Fitting a minibinder to an AMP-binding enzyme

A tryptophan on a strand near the end of the target chain stands out at this site, joining a hydrophobic surface built largely from helices. The target is an AMP-binding enzyme from Actinomycetes. Our 64-residue minibinder lays its second helix across that surface and pairs a short strand with one of the target's. All structures and outcomes here come from computation, not experiment.

Target sequence: MSRFTTEMFANAAASPRGIATGDPHAPLFQTWGEIHAVARQIAGGLAEVGVEPGHAVGVLAGMPVDIAPLVQGVWIRGASITMLHQPTPRTDLIQWAEDTLRVVRMINADVVVVGEPFEPAVDVLRQHGIRVALISELRKGPSIAPSRWASRTWRCSS

Starting binder: NDMSEEDFEEAAEEAEEEAEENGGDPSTAQLAIILAGMFAYDSDNPEDLEKIQEIAKKFKFTIQ

Predicted starting complex, target first:
Amino acid sequence: MSRFTTEMFANAAASPRGIATGDPHAPLFQTWGEIHAVARQIAGGLAEVGVEPGHAVGVLAGMPVDIAPLVQGVWIRGASITMLHQPTPRTDLIQWAEDTLRVVRMINADVVVVGEPFEPAVDVLRQHGIRVALISELRKGPSIAPSRWASRTWRCSS
Amino acid sequence: NDMSEEDFEEAAEEAEEEAEENGGDPSTAQLAIILAGMFAYDSDNPEDLEKIQEIAKKFKFTIQ
């Protein structure tokens, strides 16, 4: 992890600031330090599925409670993150998966991480030869320390 | 070592542009807003936090 990223995570651990997410009827507040603790487990989960420093991770997730720790987890592992274009209920999933495969190849992504509400797309992604990891399973990974070569790269793709 | 105000403003502007230009792809805009909130963790400037809070409301979460 770079000195900038290391300093940022250390300072976030001390801050009372954070993010409130989840169901509006029962919102969950987490400090950035609490998000970082979850992110270290996601990084361990990424390592277990074969993501290495310098690799690229595509993301298909719509929930802020997932995206917040995921971005930190990808950076802790030393990978880059690219947010993929989201299908809608009216999207032709075959065409969408073909377009998504083109992006995955362009960024040389090692895995696509899928979270709510896009679990229904997992099968079509795998049918197109795309490796998929579920964020719900990555959250259960072993906590790991940030990589020495941590990345802070992110991209939008459509 | 300090995250600059320029980094914060850049992230907030990027989030707003992506929300507008991408037809509101929520995960990209959400990522930009989350990054901006995370970079603003030491800011005492209420204008910075207020900007991020207003944008985040569009995506059903709150930066505090």

Each step changes binder residues and is compared with the reference, the best design so far.

Step 1. Q: What happens to binding if we go with Leu31 to Met, Leu35 to His and Tyr41 to Phe? A: It is predicted to weaken. In helix 2, Leu31 rests against target Ile67, Val71, Met83 and Trp154, Leu35 meets target Trp75 and Trp154, and Tyr41 hydrogen-bonds to target Asn11. The variant cannot be placed reliably, so polar histidine among the tryptophans is only one suspect.

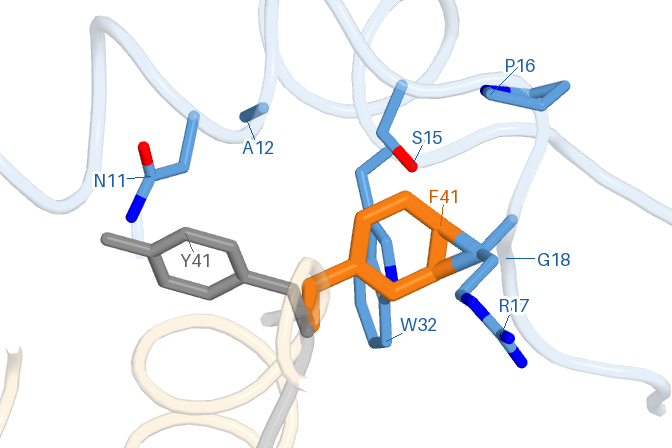
Tyr41 to Phe, with the old side chain gray, the new one orange, and target residues including Asn11, Ser15 and Arg17 blue. The close-ups each come from a single predicted structure, whose polar contacts are dashed; the text counts only contacts that most of the models share.

Step 2. Q: Will Gln30 to Lys, Leu35 to Asn and Ile63 to Leu let the binder engage the target more strongly? A: No, less strongly, by prediction. Gln30 in helix 2 hydrogen-bonds to the backbone of target Gly62, while Ile63 in the strand touches target Ile19 and Trp32. The new arrangement is uncertain, but asparagine seems poorly suited to leucine's hydrophobic surroundings.

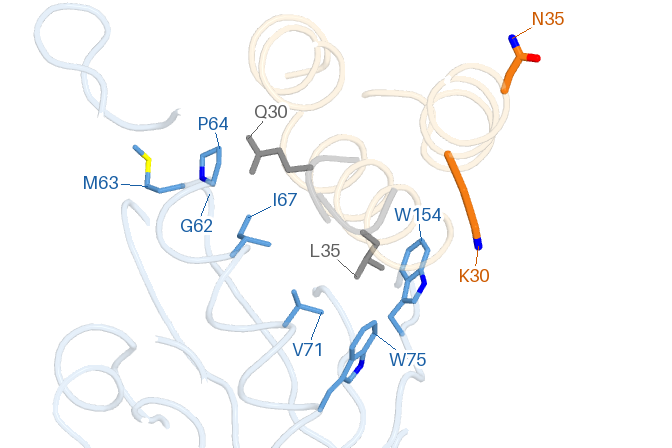
Leu35 to Asn and Gln30 to Lys, overlaid on the earlier pose near target Gly62, Pro64, Trp75 and Trp154.

Step 3. Q: Does the variant with Ser4 to Met and Phe61 to Ile hold on more tightly? A: Seemingly yes; its predicted grip is far tighter. In helix 1, Ser4 has no lasting contact, whereas methionine reaches target Phe4 and Met8. In a loop, Ile61 keeps phenylalanine's partners, target Ile19 and Pro64. Binder Asp7 also gains a salt bridge to target Arg152. Added hydrophobic burial may explain the gain, though neither change is isolated. This becomes the reference.

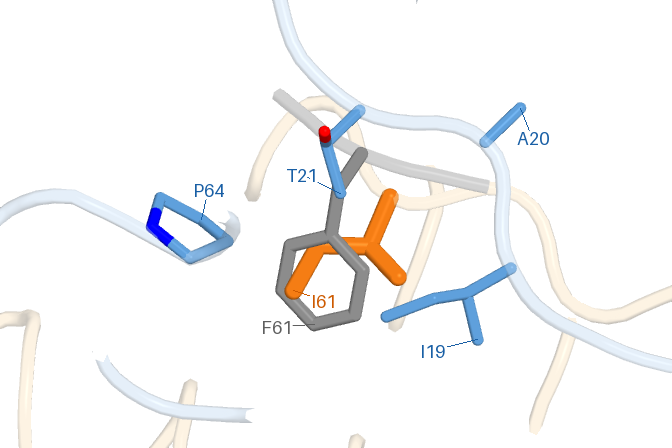
Phe61 to Ile beside target Ile19, Ala20, Thr21 and Pro64.

Step 4. Q: Do Ala11 to Met, Glu18 to Arg and Leu31 to Trp leave affinity intact? A: No, predicted affinity drops sharply. Ala11 and Glu18 in helix 1 only graze the target, but Leu31 nestles among target Ile67, Val71, Met83 and Trp154. Tryptophan may be too bulky there, although we have no dependable structure to check.

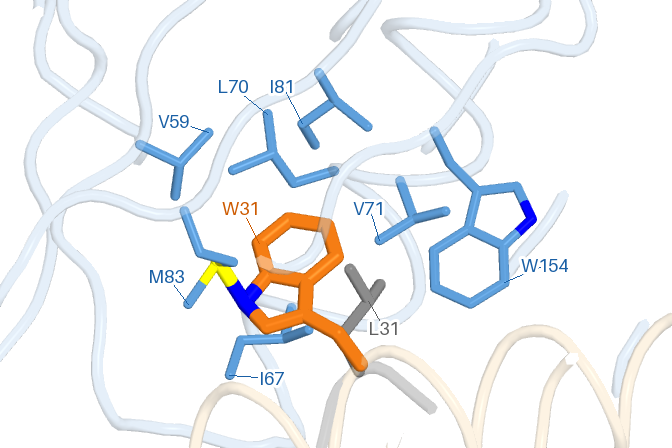
Leu31 to Trp among target Ile67, Val71, Met83 and Trp154.

Step 5. Q: If the reference acquires Ser27 to Arg and Leu35 to Val, which way does binding move? A: Far downward, the prediction says. Ser27 in helix 2 hydrogen-bonds to target Gln86, and Leu35 contacts target Val71, Trp75 and Trp154. The new contacts are unknown; arginine may crowd its site, while valine has less reach and favors helices less.

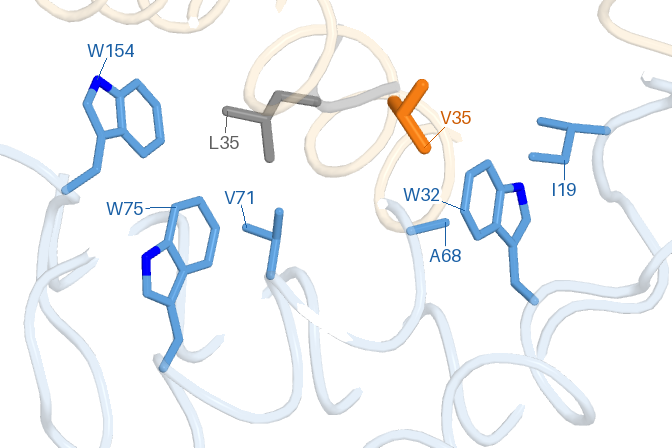
Leu35 to Val near target Val71, Trp75 and Trp154.

Step 6. Q: Are Met3 to Glu and Tyr41 to Met harmful or helpful to the complex? A: Helpful, as modelled. Met41 keeps tyrosine's contacts with target Asn11, Ala12 and Arg17 and adds target Trp32, perhaps because a flexible chain reaches where a ring cannot. Glu3 in helix 1 still touches target Phe4, and binder Asp42 gains a hydrogen bond to target Asn11. Both changes carry forward.

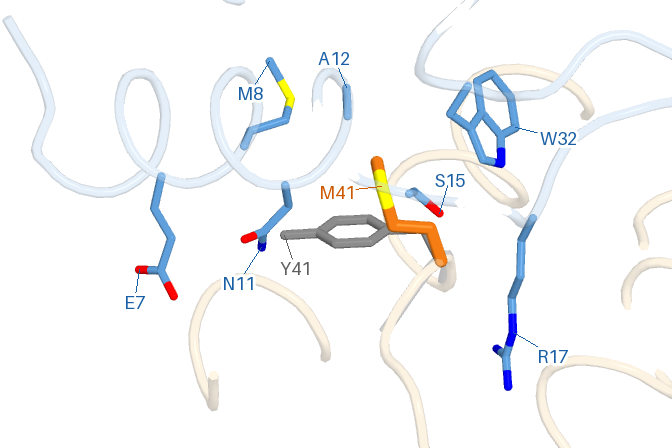
Tyr41 to Met with target Asn11, Ala12, Arg17 and Trp32.

Step 7. Q: What happens to binding with Ser27 to Arg, Phe39 to Ile and Lys60 to Arg? A: It is expected to get much weaker. Phe39 in helix 2 lies against target Phe4, Met8, Trp75 and Trp154, and loop residue Lys60 against target Pro24. No trustworthy placement emerges. Losing the ring could matter, as could losing serine's hydrogen bond to target Gln86.

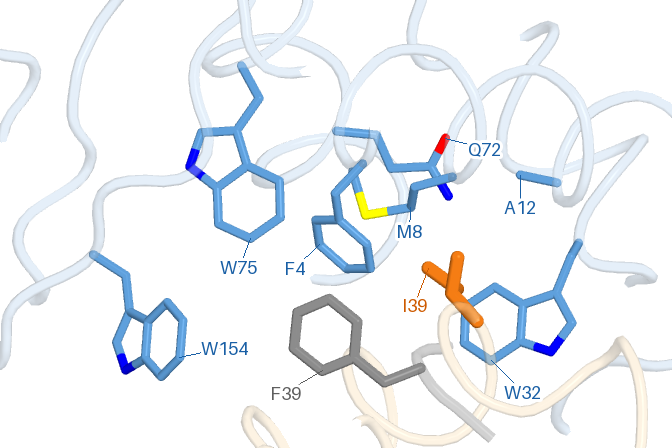
Phe39 to Ile, overlaid on the earlier pose near target Phe4, Met8, Trp75 and Trp154.

Step 8. Q: Will Gln30 to Ala and Leu35 to Thr let the binder engage more strongly? A: No, far less strongly, by prediction. Gln30 covers target Pro64 and Ile67, and Leu35 covers target Val71, Trp75 and Trp154. Shortening both plausibly leaves this hydrophobic surface underfilled, though the variant's position is unresolved.

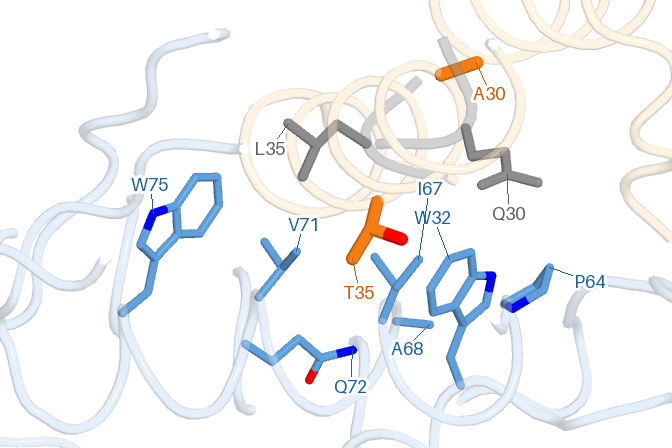
Leu35 to Thr and Gln30 to Ala beside target Pro64, Ile67, Val71 and Trp75.

Step 9. Q: Does the variant with Asp7 to Thr and Gln64 to Phe hold on more tightly? A: Seemingly not; its modelled grip loosens. At the strand's end, Phe64 keeps the backbone bond to target Gly18 and adds packing, including on target Arg17 and Ile19. In helix 1, however, Thr7 loses target Phe4 and the salt bridge to target Arg152, and binder Glu3 and Met4 each shed a contact. Those losses may outweigh the ring's gains.

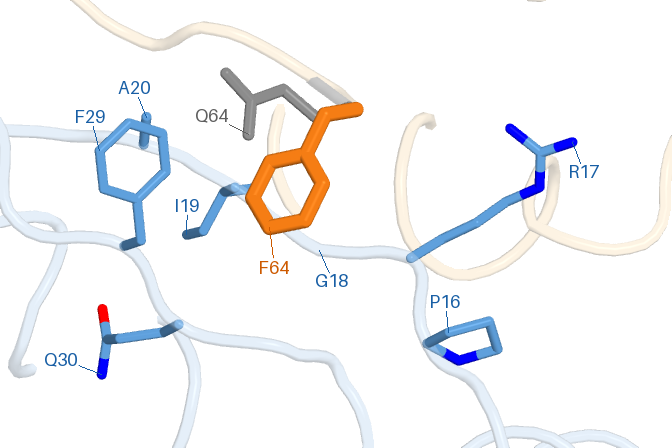
Gln64 to Phe near target Arg17, Gly18, Ile19 and Phe29.

Step 10. Q: Do Asp42 to Gln and Thr62 to Ile leave affinity intact? A: No, computed affinity falls steeply. Yet Gln42, in a loop, preserves the hydrogen bond to target Asn11, and Ile62 preserves the strand's backbone bond to target Ala20. These local contacts do not explain the drop. It may arise elsewhere, as binder Met41 loses target Asn11 and Arg17, and binder Met4 loses target Met8.

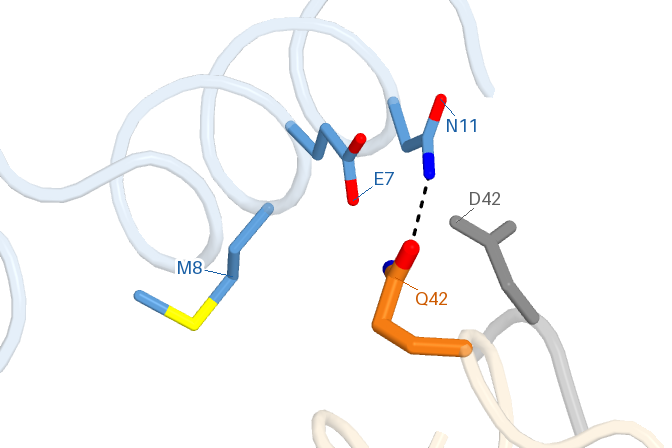
Asp42 to Gln near target Glu7, Met8 and Asn11, with the old binder overlaid on the new pose.

Step 11. Q: Suppose the reference acquires Ser27 to Val, Thr62 to Val and Gln64 to Asn; where does binding go? A: Most likely far downward, as computed. Thr62 and Gln64 pair with target Ala20 and Gly18 through backbone atoms, which the replacements also have. Val27, however, lacks serine's hydroxyl for bonding to target Gln86. Without a credible model of the complex, the cause stays open.

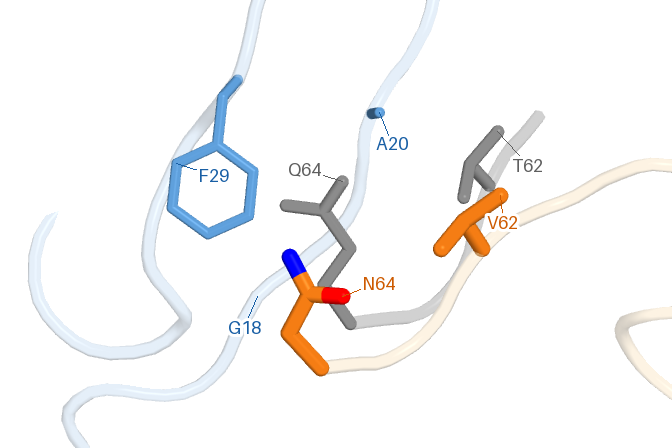
Gln64 to Asn and Thr62 to Val alongside target Gly18, Ala20 and Phe29.

Step 12. Q: Are Glu3 to Trp and Lys60 to Ala harmful or helpful? A: Neither; the prediction is roughly neutral. Trp3 keeps target Phe4 and adds target Glu7, while Ala60 gives up target Pro24 and merely brushes the nearby strand. The effects may be small or may cancel, and the reference stays.

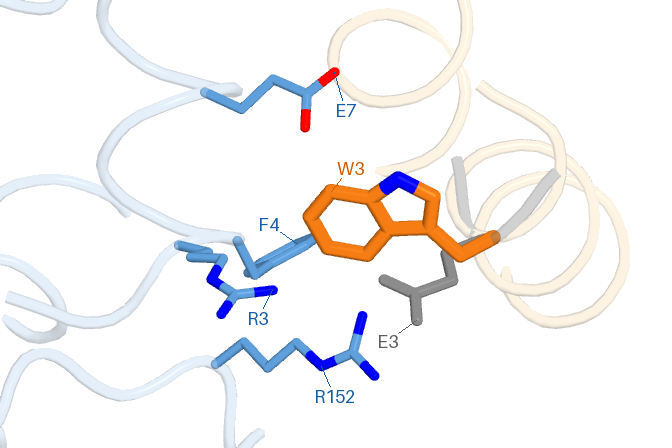
Glu3 to Trp with target Arg3, Phe4, Glu7 and Arg152.

Step 13. Q: What happens to binding if we go with Asp7 to Glu, Gln30 to Ile and Glu54 to Lys? A: It is predicted to improve. Ile30 meets the same target residues as glutamine, Pro64 and Ile67, and probably suits their nonpolar character better. Glu7 keeps target Phe4, while the salt bridge to target Arg152 passes to binder Glu3. Position 54, in helix 3, has no stable target contact before or after. Credit cannot be divided, and all three changes enter the reference.

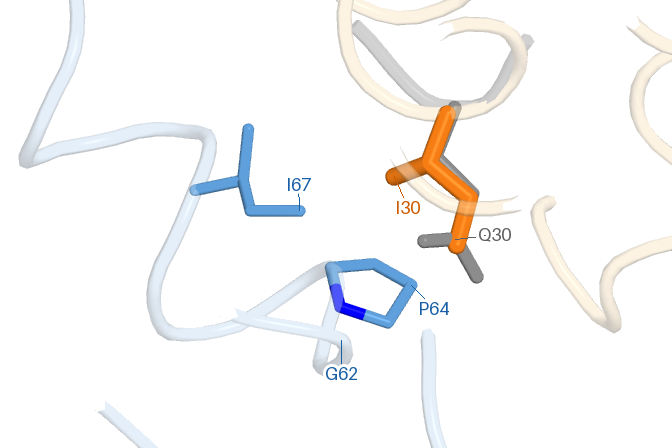
Gln30 to Ile beside target Gly62, Pro64 and Ile67.

Step 14. Q: Will Ser27 to Val, Ile30 to Thr and Leu35 to His let the binder engage more strongly? A: No, much less strongly, as modelled. Ser27 now only skims the target, but Ile30 and Leu35 sit against hydrophobic residues, including target Ile67 and Trp75. Making both more polar is a plausible cause, although the variant cannot be positioned with confidence.

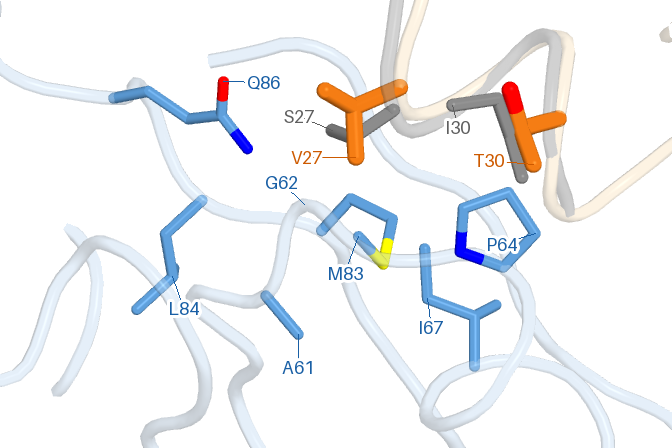
Ser27 to Val and Ile30 to Thr near target Pro64, Ile67, Met83 and Gln86.

Step 15. Q: Does the variant with Met41 to Lys and Gln64 to Lys hold on more tightly? A: Seemingly not; its predicted grip loosens. Lys64 retains target Gly18 and Phe29, but Lys41 lets go of methionine's partners, target Asn11, Ala12, Ser15 and Trp32, presumably because its charge prefers water. A new salt bridge from binder Asp42 to target Arg17 apparently cannot compensate.

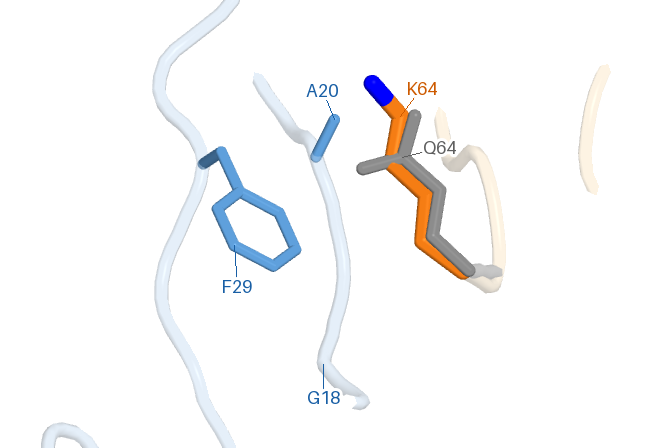
Gln64 to Lys beside target Gly18, Ala20 and Phe29.

Step 16. Q: Do Phe39 to Trp and Lys60 to Gly leave affinity intact? A: No, expected affinity drops greatly. Trp39 touches the same target residues as phenylalanine: Phe4, Met8 and Trp75. Gly60 loses target Pro24, but so does alanine in the neutral step 12, so the contacts explain little. The larger ring may fit awkwardly, or glycine may loosen the loop.

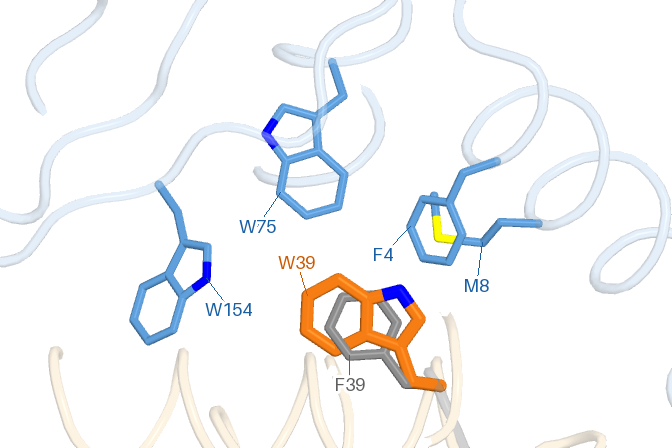
Phe39 to Trp among target Phe4, Met8, Trp75 and Trp154.

Step 17. Q: If the reference acquires Leu31 to Met and Leu35 to Pro, which way does binding move? A: Steeply downward, by prediction. Met31 keeps target Val71 and Met83 and trades target Ile67 for Ile81 and Trp154. Pro35 retains target Trp75 but loses target Val71 and Trp154. Proline also lacks the backbone amide hydrogen a helix needs, so it may distort helix 2.

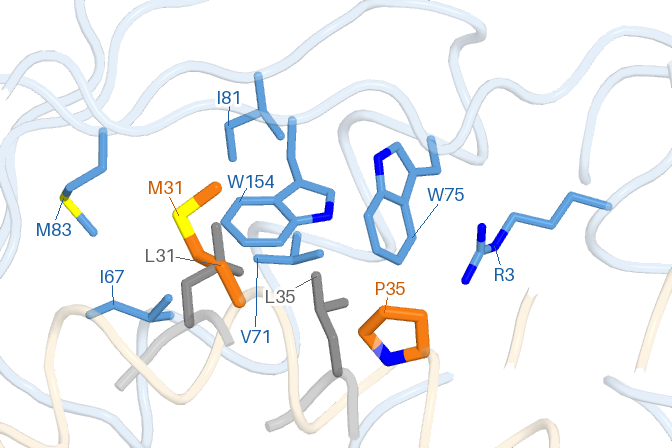
Leu31 to Met and Leu35 to Pro with target Ile67, Val71, Trp75, Met83 and Trp154.

Step 18. Q: Are Leu35 to Thr and Asn45 to Asp harmful or helpful? A: Harmful, as computed. Thr35 loses target Val71 and scarcely reaches target Trp75 and Trp154. Loop position 45 makes no persistent target contact in either form, so lost leucine packing is the likelier explanation. The reference stays.

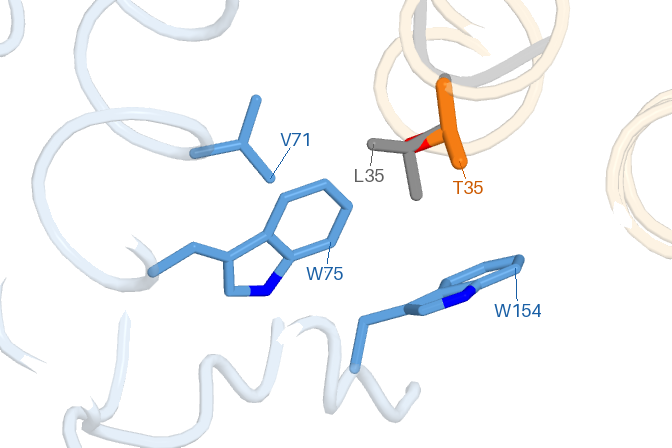
Leu35 to Thr facing target Val71, Trp75 and Trp154.

The best design overall comes from step 13 and is predicted to bind far better than the start. It carries Met3 to Glu, Ser4 to Met, Asp7 to Glu, Gln30 to Ile, Tyr41 to Met, Glu54 to Lys and Phe61 to Ile.

Final binder: NDEMEEEFEEAAEEAEEEAEENGGDPSTAILAIILAGMFAMDSDNPEDLEKIQKIAKKFKITIQ

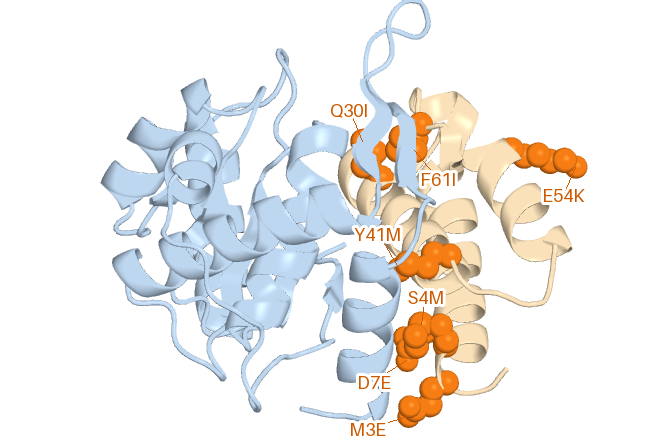
The whole final complex, with the target pale blue, the binder pale orange, and side chains that differ from the start as orange spheres.

What, then, does this target want? The predictions favor a hydrophobic face on binder helix 2: Ile30, Leu31 and Ile34 around target Ile67, Leu35 against target Val71, Trp75 and Trp154, Met38 and Met41 on target Trp32, and Phe39 on target Phe4, Met8 and Trp75. Around that core, they favor binder Met4 on target Phe4 and Met8, an acidic side chain near target Arg152, binder Ile61 on target Ile19 and Pro64, and backbone pairing from binder positions 62 and 64 to target Ala20 and Gly18.

Because the changes come in groups, warnings about single positions are inferences. The most consistent is to keep binder Leu35, since every variant replacing it has weaker predicted binding. The predictions also discourage tryptophan at binder position 31, shrinking position 30, replacing Ser27 or Phe39, and putting lysine at position 41.